# Nanobody substitutions against a Paenibacillus thioredoxin family protein

The target is a thioredoxin family protein from Paenibacillus yanchengensis.

Target sequence: MSVVVLTESNFYSTIGTGVALVDFWAPWCGPCLIQLDVTEELDTEMGDDVVFGKVNIDEELDFVIELGVNAIPTIIIFKNGQPVDTMSGILSKAVLKQKLDSYL

Starting nanobody, numbered sequentially along the chain: EVQLVESGGGLVQPGGSLRLSCAASGGTLSDFVLGWFRQAPGKEREFVAAISGSAGRTAYADSVKGRFTISADNSKNTAYLQMNSLKPEDTAVYYCAKLGYYGWDDWGQGTLVTVSS

Predicted complex (target, then binder):
Amino acid sequence: MSVVVLTESNFYSTIGTGVALVDFWAPWCGPCLIQLDVTEELDTEMGDDVVFGKVNIDEELDFVIELGVNAIPTIIIFKNGQPVDTMSGILSKAVLKQKLDSYL
Amino acid sequence: EVQLVESGGGLVQPGGSLRLSCAASGGTLSDFVLGWFRQAPGKEREFVAAISGSAGRTAYADSVKGRFTISADNSKNTAYLQMNSLKPEDTAVYYCAKLGYYGWDDWGQGTLVTVSS
């Protein structure tokens, strides 16, 4: 299962129930590409229990600013459509897995 | 580290227009999101507008929508803020900044815009 490409139009319907992890990135952001690899690995391991999505901030800039994202890479974990954790910078698979498990 | 230098500020009457420039060096404008912010005396710095240098997508604060236009000229490595229908409330020092890993960074020194009759 692939990480879902999220835009303003499908965002809330995609993350509205259960636990979701959203990875905010841009193609020119080297650290973001490292974080995306971790997100893809987590999707492979936990994709049956957690929805994994990614937002390209270059294409969704207005929406991203409205969400209050002011740094990249940024990960936001949602539970039932509500943000429960916001993290900037590169985060390891182990850290993210532990956090996701705590919200399940 | 990107260096950003603002210019184009000045004194203008209400209803007037100004175009601000933000010249970048030490980095390529198409490789980051550039934002304009402003700070009026005694107030906190507030977001004005942003542009993705690569994709050209934009965002605006509600208070400036329809009056201000952000743009970028990648061949000159410079972003612009066209400010029309200026109001006294737009009086501030205007700053540009780059979206970084821990927030907006690489702030310029600012350019003063005064809107007064």

None of these binders has been made or tested, so all structures and binding effects are predictions.

## The CDR3 margin and CDR2

Trial 1 changes binder aspartate 31 to tyrosine and tryptophan 104 to serine, and it scores far below the baseline, which is the starting design. Asp31 in CDR1 only grazes target Trp28, and Trp104 in CDR3 grazes target Ile65 and Asn70. The variant has no reliable pose, and we cannot tell which substitution is responsible.

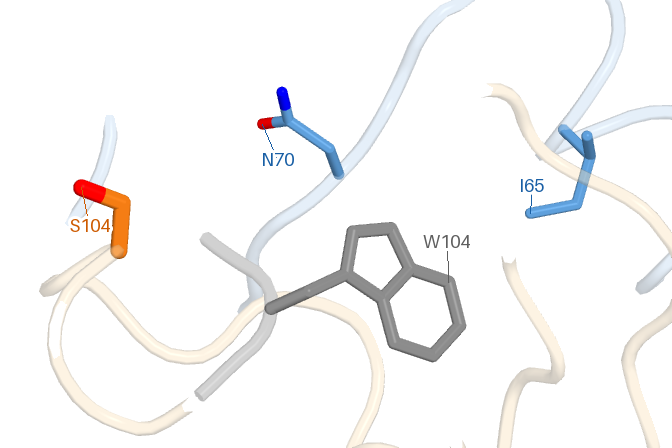
Tryptophan 104 to serine near target Ile65 and Asn70, overlaid on the earlier pose, with the old side chain gray, the new one orange and target residues blue. Dashes in these pictures mark polar contacts in a single prediction; a bond that most other predictions lack is treated as absent in the text.

Trial 2 changes alanine 55 to asparagine in CDR2. Computed binding goes down sharply. Ala55 packs against target Asp58, whereas asparagine hydrogen-bonds to that residue's backbone, and binder Ser52 stops packing there. The new bond probably fails to repay the lost packing and the cost of stripping water from an amide.

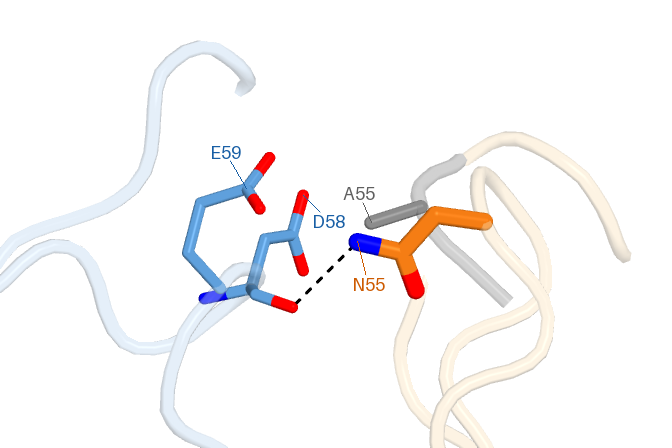
Alanine 55 to asparagine, with target Asp58 and Glu59.

Trial 3 combines glycine 103 to lysine with tryptophan 104 to asparagine and scores far below the baseline. Gly103 lightly touches target Asn70 and Ala71, but the variant cannot be placed with confidence. Both trials that remove Trp104 end this way, hinting that its ring matters, although neither isolates it.

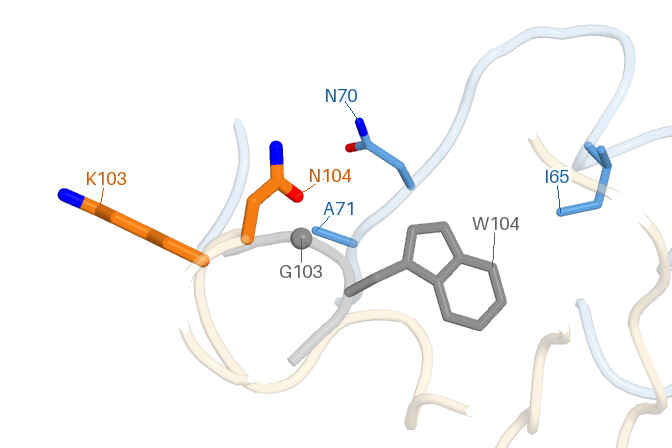
Glycine 103 to lysine and tryptophan 104 to asparagine, overlaid on the earlier pose beside target Ile65, Asn70 and Ala71.

In trial 4, alanine 50 to proline sends computed binding far down. This CDR2 alanine has only slight contact with target Leu61, yet no dependable pose remains. Proline restricts the backbone and lacks an amide hydrogen, so it may distort the strand supporting the loop.

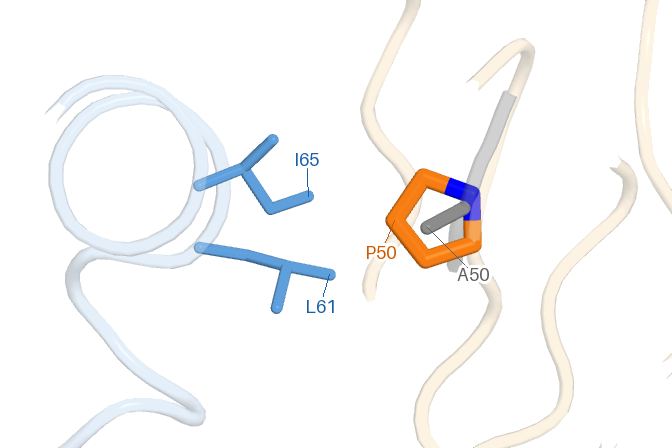
Alanine 50 to proline, with target Leu61 and Ile65.

Trial 5, glycine 103 to glutamine, scores below the baseline. Both residues just brush target Asn70 and Ala71, so the contacts do not explain the loss. CDR3 may need glycine's backbone freedom here.

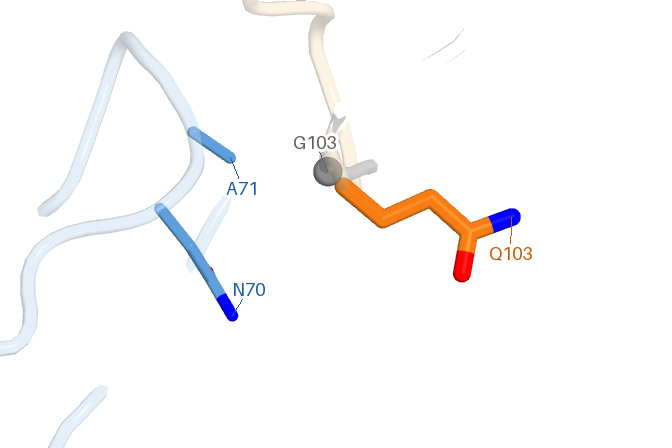
Glycine 103 to glutamine, with target Asn70 and Ala71.

## Around target Trp28, Asp58 and Ile72

Trial 6 changes phenylalanine 32 to asparagine and alanine 55 to leucine. Computed binding goes up, and this design becomes the baseline. Asn32 gives up most of the phenylalanine's contact with target Trp28, but binder Asp31 now packs on that ring. Leu55 reaches beyond target Asp58 to Glu59 as well; even acidic residues have carbon atoms for a nonpolar neighbor to rest against.

Elsewhere, binder Arg57 gains a hydrogen bond to the backbone of target Glu59, and binder Leu99 gains packing on target Ile72. The fit seems to adjust across the interface, and the credit belongs to the pair.

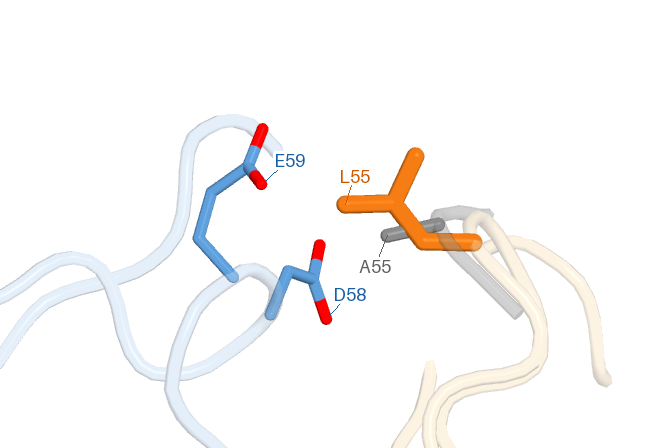
Alanine 55 to leucine, with target Asp58 and Glu59.

Trial 7, serine 52 to phenylalanine with tyrosine 101 to tryptophan, scores far below the new baseline. Ser52 both hydrogen-bonds to and packs on target Asp58, while Tyr101 in CDR3 lies against target Pro31. The variant's placement is uncertain. Phenylalanine cannot supply serine's hydrogen bond and needs much more room, but this trial cannot separate the two changes.

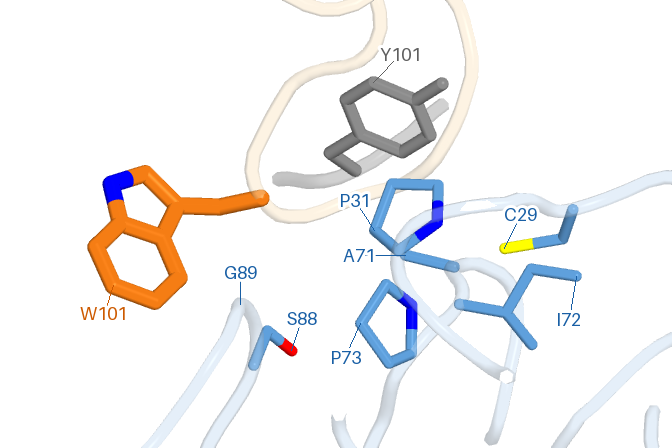
Tyrosine 101 to tryptophan, with target Pro31 and nearby residues including Ile72, Pro73 and Ser88.

Trial 8 changes glycine 100 to leucine, and computed binding drops steeply. Gly100 makes a backbone-to-backbone hydrogen bond with target Ile72, which leucine only skims. Binder Leu99 also loses its packing on target Asn70, Ala71 and Ile72, and a new backbone hydrogen bond from binder Asp31 to target Trp28 does not compensate. A side chain here probably keeps the two backbones apart.

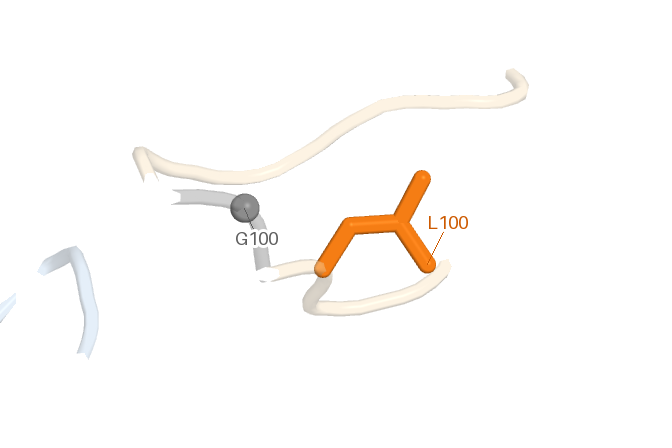
Glycine 100 to leucine, with no target residue near enough to be drawn.

Trial 9 pairs aspartate 31 to leucine with leucine 99 to asparagine and scores well below the baseline. Asp31 rests on target Trp28 and Leu99 on target Asn70 to Ile72; without them, no trustworthy pose emerges. A polar amide may suit the largely nonpolar Ala71 and Ile72 poorly, though the CDR1 substitution could also contribute.

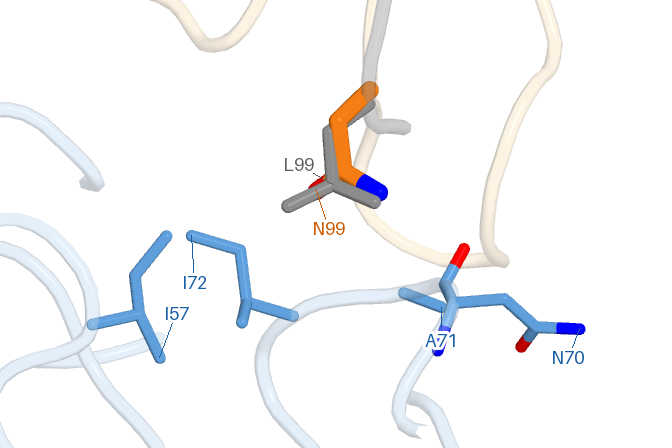
Leucine 99 to asparagine, overlaid on the earlier pose with target Ile57, Asn70, Ala71 and Ile72.

## CDR2 and the target's acidic loop

Trial 10 changes isoleucine 51 to serine and arginine 57 to tyrosine. Computed binding goes far down. Ile51 hardly meets target Leu61, while Arg57 engages target Glu59 through packing, a salt bridge and a backbone hydrogen bond. The variant finds no convincing pose. Losing the salt bridge is a tempting explanation, but Ile51 may also support the loop from within.

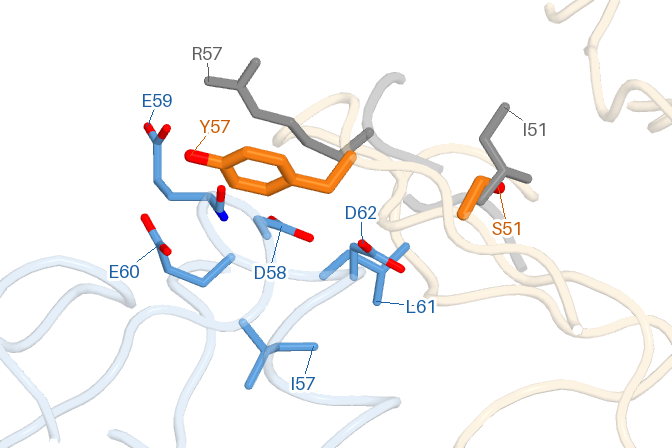
Arginine 57 to tyrosine and isoleucine 51 to serine, overlaid on the earlier pose beside target Ile57 to Asp62.

Trial 11, arginine 57 to asparagine, scores above the baseline and replaces it. The arginine's contacts with target Glu59 give way to a hydrogen bond with the backbone of target Asp58. The salt bridge is therefore dispensable in this model. Exposed ion pairs compete with water, and a short amide may cost less to hold in place than a long, flexible arginine.

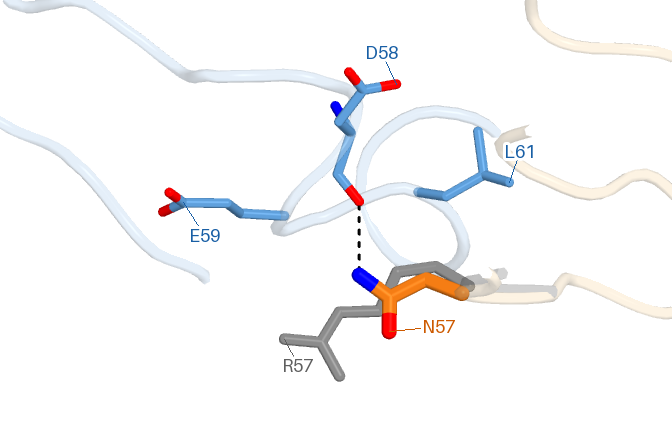
Arginine 57 to asparagine, with target Asp58, Glu59 and Leu61.

## The three loops and their target patches

Trial 12 changes serine 30 to arginine and leucine 99 to methionine. Computed binding goes up, and both are carried forward into the baseline. Arg30 in CDR1, like the serine, is only marginally in touch with target Trp28. Met99 keeps the packing on target Asn70, Ala71 and Ile72, and binder Trp104 now packs on target Ile65. Flexible methionine may let CDR3 settle better, or arginine may complement the acidic target; neither is tested alone.

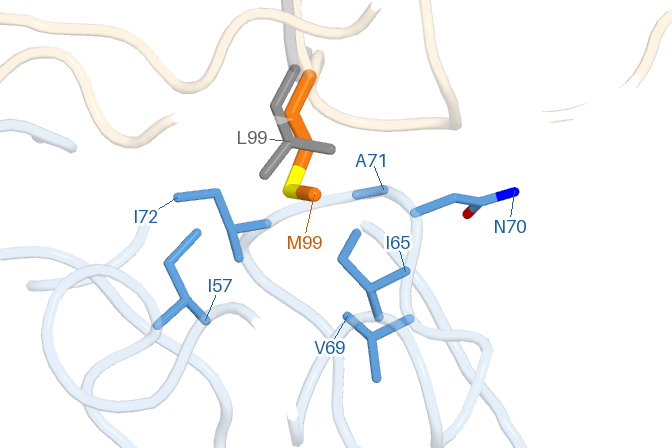
Leucine 99 to methionine, with target Ile57, Ile65 and Val69 to Ile72.

Trial 13, arginine 30 to phenylalanine plus leucine 55 to aspartate, scores far below this baseline. Phe30 makes no lasting contact with the target. Asp55 still packs on target Asp58 but loses Glu59, and it sets a negative charge beside both. Repulsion is a plausible contributor, in keeping with the poor showing of polar asparagine at 55.

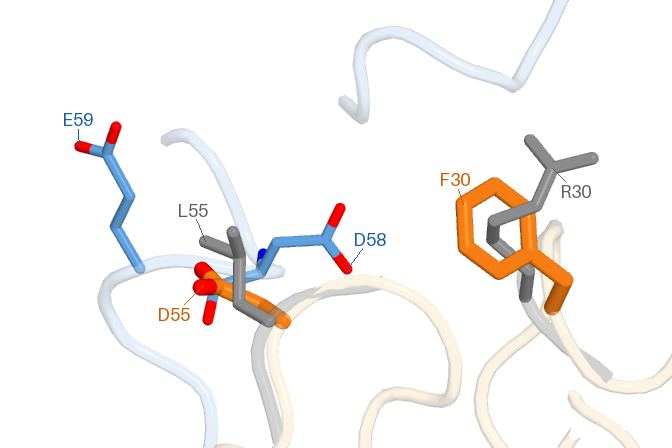
Leucine 55 to aspartate and arginine 30 to phenylalanine, with target Asp58 and Glu59.

With isoleucine 51 to leucine and glycine 103 to glutamate in trial 14, computed binding goes down. Position 51 still grazes target Leu61, and position 103 target Asn70 and Ala71, so the contacts offer no explanation. The result fits a preference for glycine at 103, though leucine may share the cost.

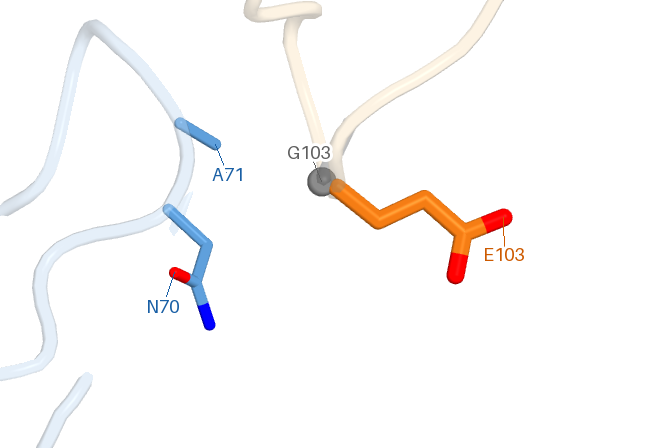
Glycine 103 to glutamate, with target Asn70 and Ala71.

Trial 15 makes tyrosine 101 to tryptophan alone and scores about level with the baseline, which is retained. Either ring packs on target Pro31, as aromatic rings often do on proline. This points to Phe52 as the likelier problem in trial 7, although the baseline has since changed.

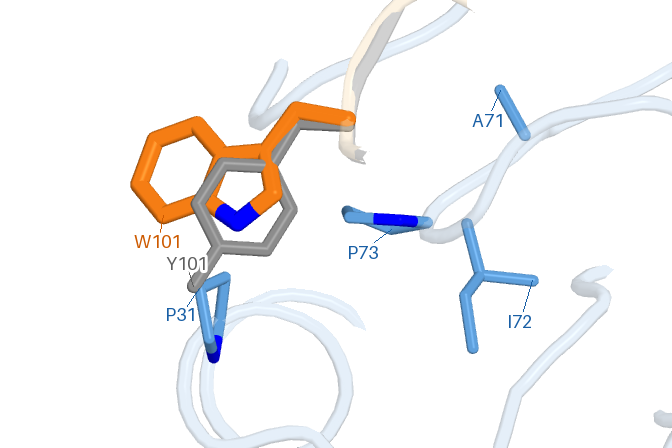
Tyrosine 101 to tryptophan, with target Pro31, Ala71, Ile72 and Pro73.

Trial 16 changes aspartate 31 to tryptophan and methionine 99 to valine, and computed binding falls a long way. Trp31 packs on target Trp28, as aspartate does. Val99 keeps target Ala71 but loses Asn70 and Ile72. Hydrophobicity alone seems insufficient at 99, where valine is probably too short, though Trp31 may also matter.

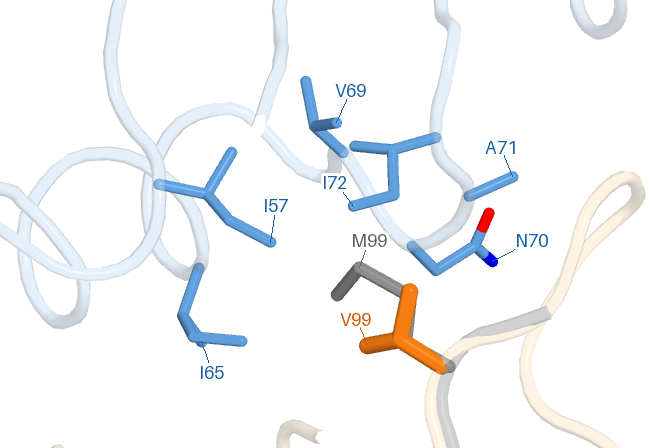
Methionine 99 to valine, with target Ile57, Ile65 and Val69 to Ile72.

Trial 17, serine 54 to glutamate with threonine 58 to isoleucine, scores far below the baseline. Binder position 58 stays in faint contact with target Leu61 and Asp62. Glu54, however, loses serine's hydrogen bond to target Asp58 and brings a like charge near it, the likelier cause. New packing of binder Val33 on target Trp28 and a bond from binder Ser52 to the backbone of target Asp58 do not offset the loss.

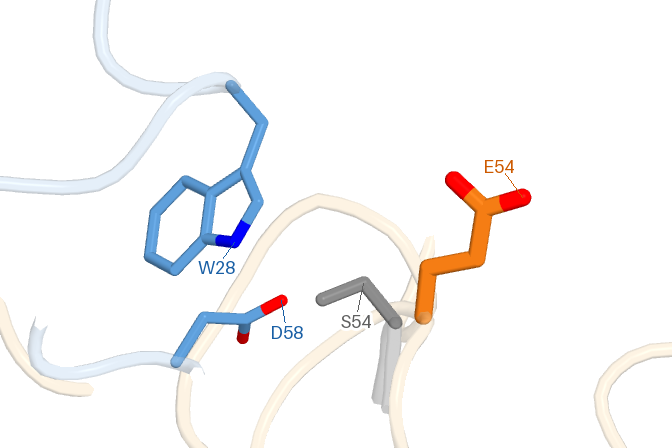
Serine 54 to glutamate, with target Trp28 and Asp58.

In trial 18, aspartate 31 to serine and tyrosine 101 to aspartate take computed binding sharply down. Ser31 preserves the packing on target Trp28. Asp101 leaves target Pro31 and makes only glancing contacts with Ala71 to Pro73, Ser88 and Gly89. The missing ring is the more visible loss, and a carboxylate is probably a poor match for this mostly nonpolar patch.

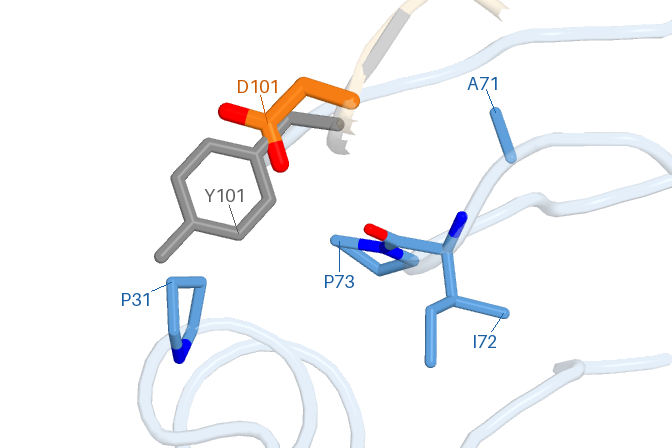
Tyrosine 101 to aspartate, with target Pro31, Ala71, Ile72 and Pro73.

Trial 19, glycine 100 to isoleucine, scores far below the baseline. The backbone hydrogen bond to target Ile72 disappears, leaving light touches on it and Trp28. Binder Asp31, Met99 and Tyr102 lose their packing on target Trp28, Ala71 and Ser88, respectively. As with leucine, added bulk appears to unseat the loop.

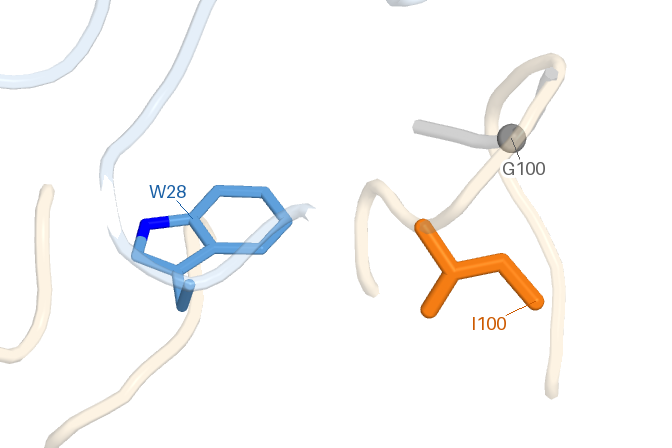
Glycine 100 to isoleucine, with target Trp28.

## What the target wants from a binder

The best design comes from trial 12 and carries Arg30, Asn32, Leu55, Asn57 and Met99. It scores far above the start, with a confidently predicted interface.

Final sequence: EVQLVESGGGLVQPGGSLRLSCAASGGTLRDNVLGWFRQAPGKEREFVAAISGSLGNTAYADSVKGRFTISADNSKNTAYLQMNSLKPEDTAVYYCAKMGYYGWDDWGQGTLVTVSS

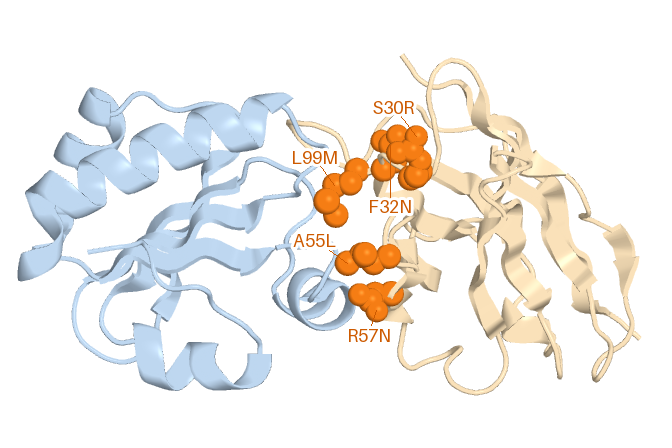
The final complex, with the target pale blue, the binder pale orange and side chains that differ from the start as orange spheres.

At target Asp58 and Glu59, the predictions favor small, neutral hydrogen-bonding residues in the binder (Ser52, Ser54 and Asn57), with nonpolar Leu55 packed alongside. Binder Val33, Phe47 and Ala59 cover the neighboring hydrophobic surface of target Ile57, Leu61 and Ile65, while binder Asp31 rests on target Trp28.

In CDR3, they favor a long nonpolar side chain at 99 against target Asn70 to Ile72, glycine at 100 for the backbone bond to Ile72, and an aromatic ring at 101 on target Pro31. Binder Tyr102 covers target Ser88 and Gly89, and binder Trp104 packs on target Ile65 and Asn70, bonding to the latter's backbone.

The clearest things to avoid in the predictions are bulk at 100, proline at 50, asparagine at 55 and replacing Gly103. Paired substitutions also argue, less directly, against acids at 54, 55 or 101, a ring at 52, short or polar residues at 99, and removing Trp104.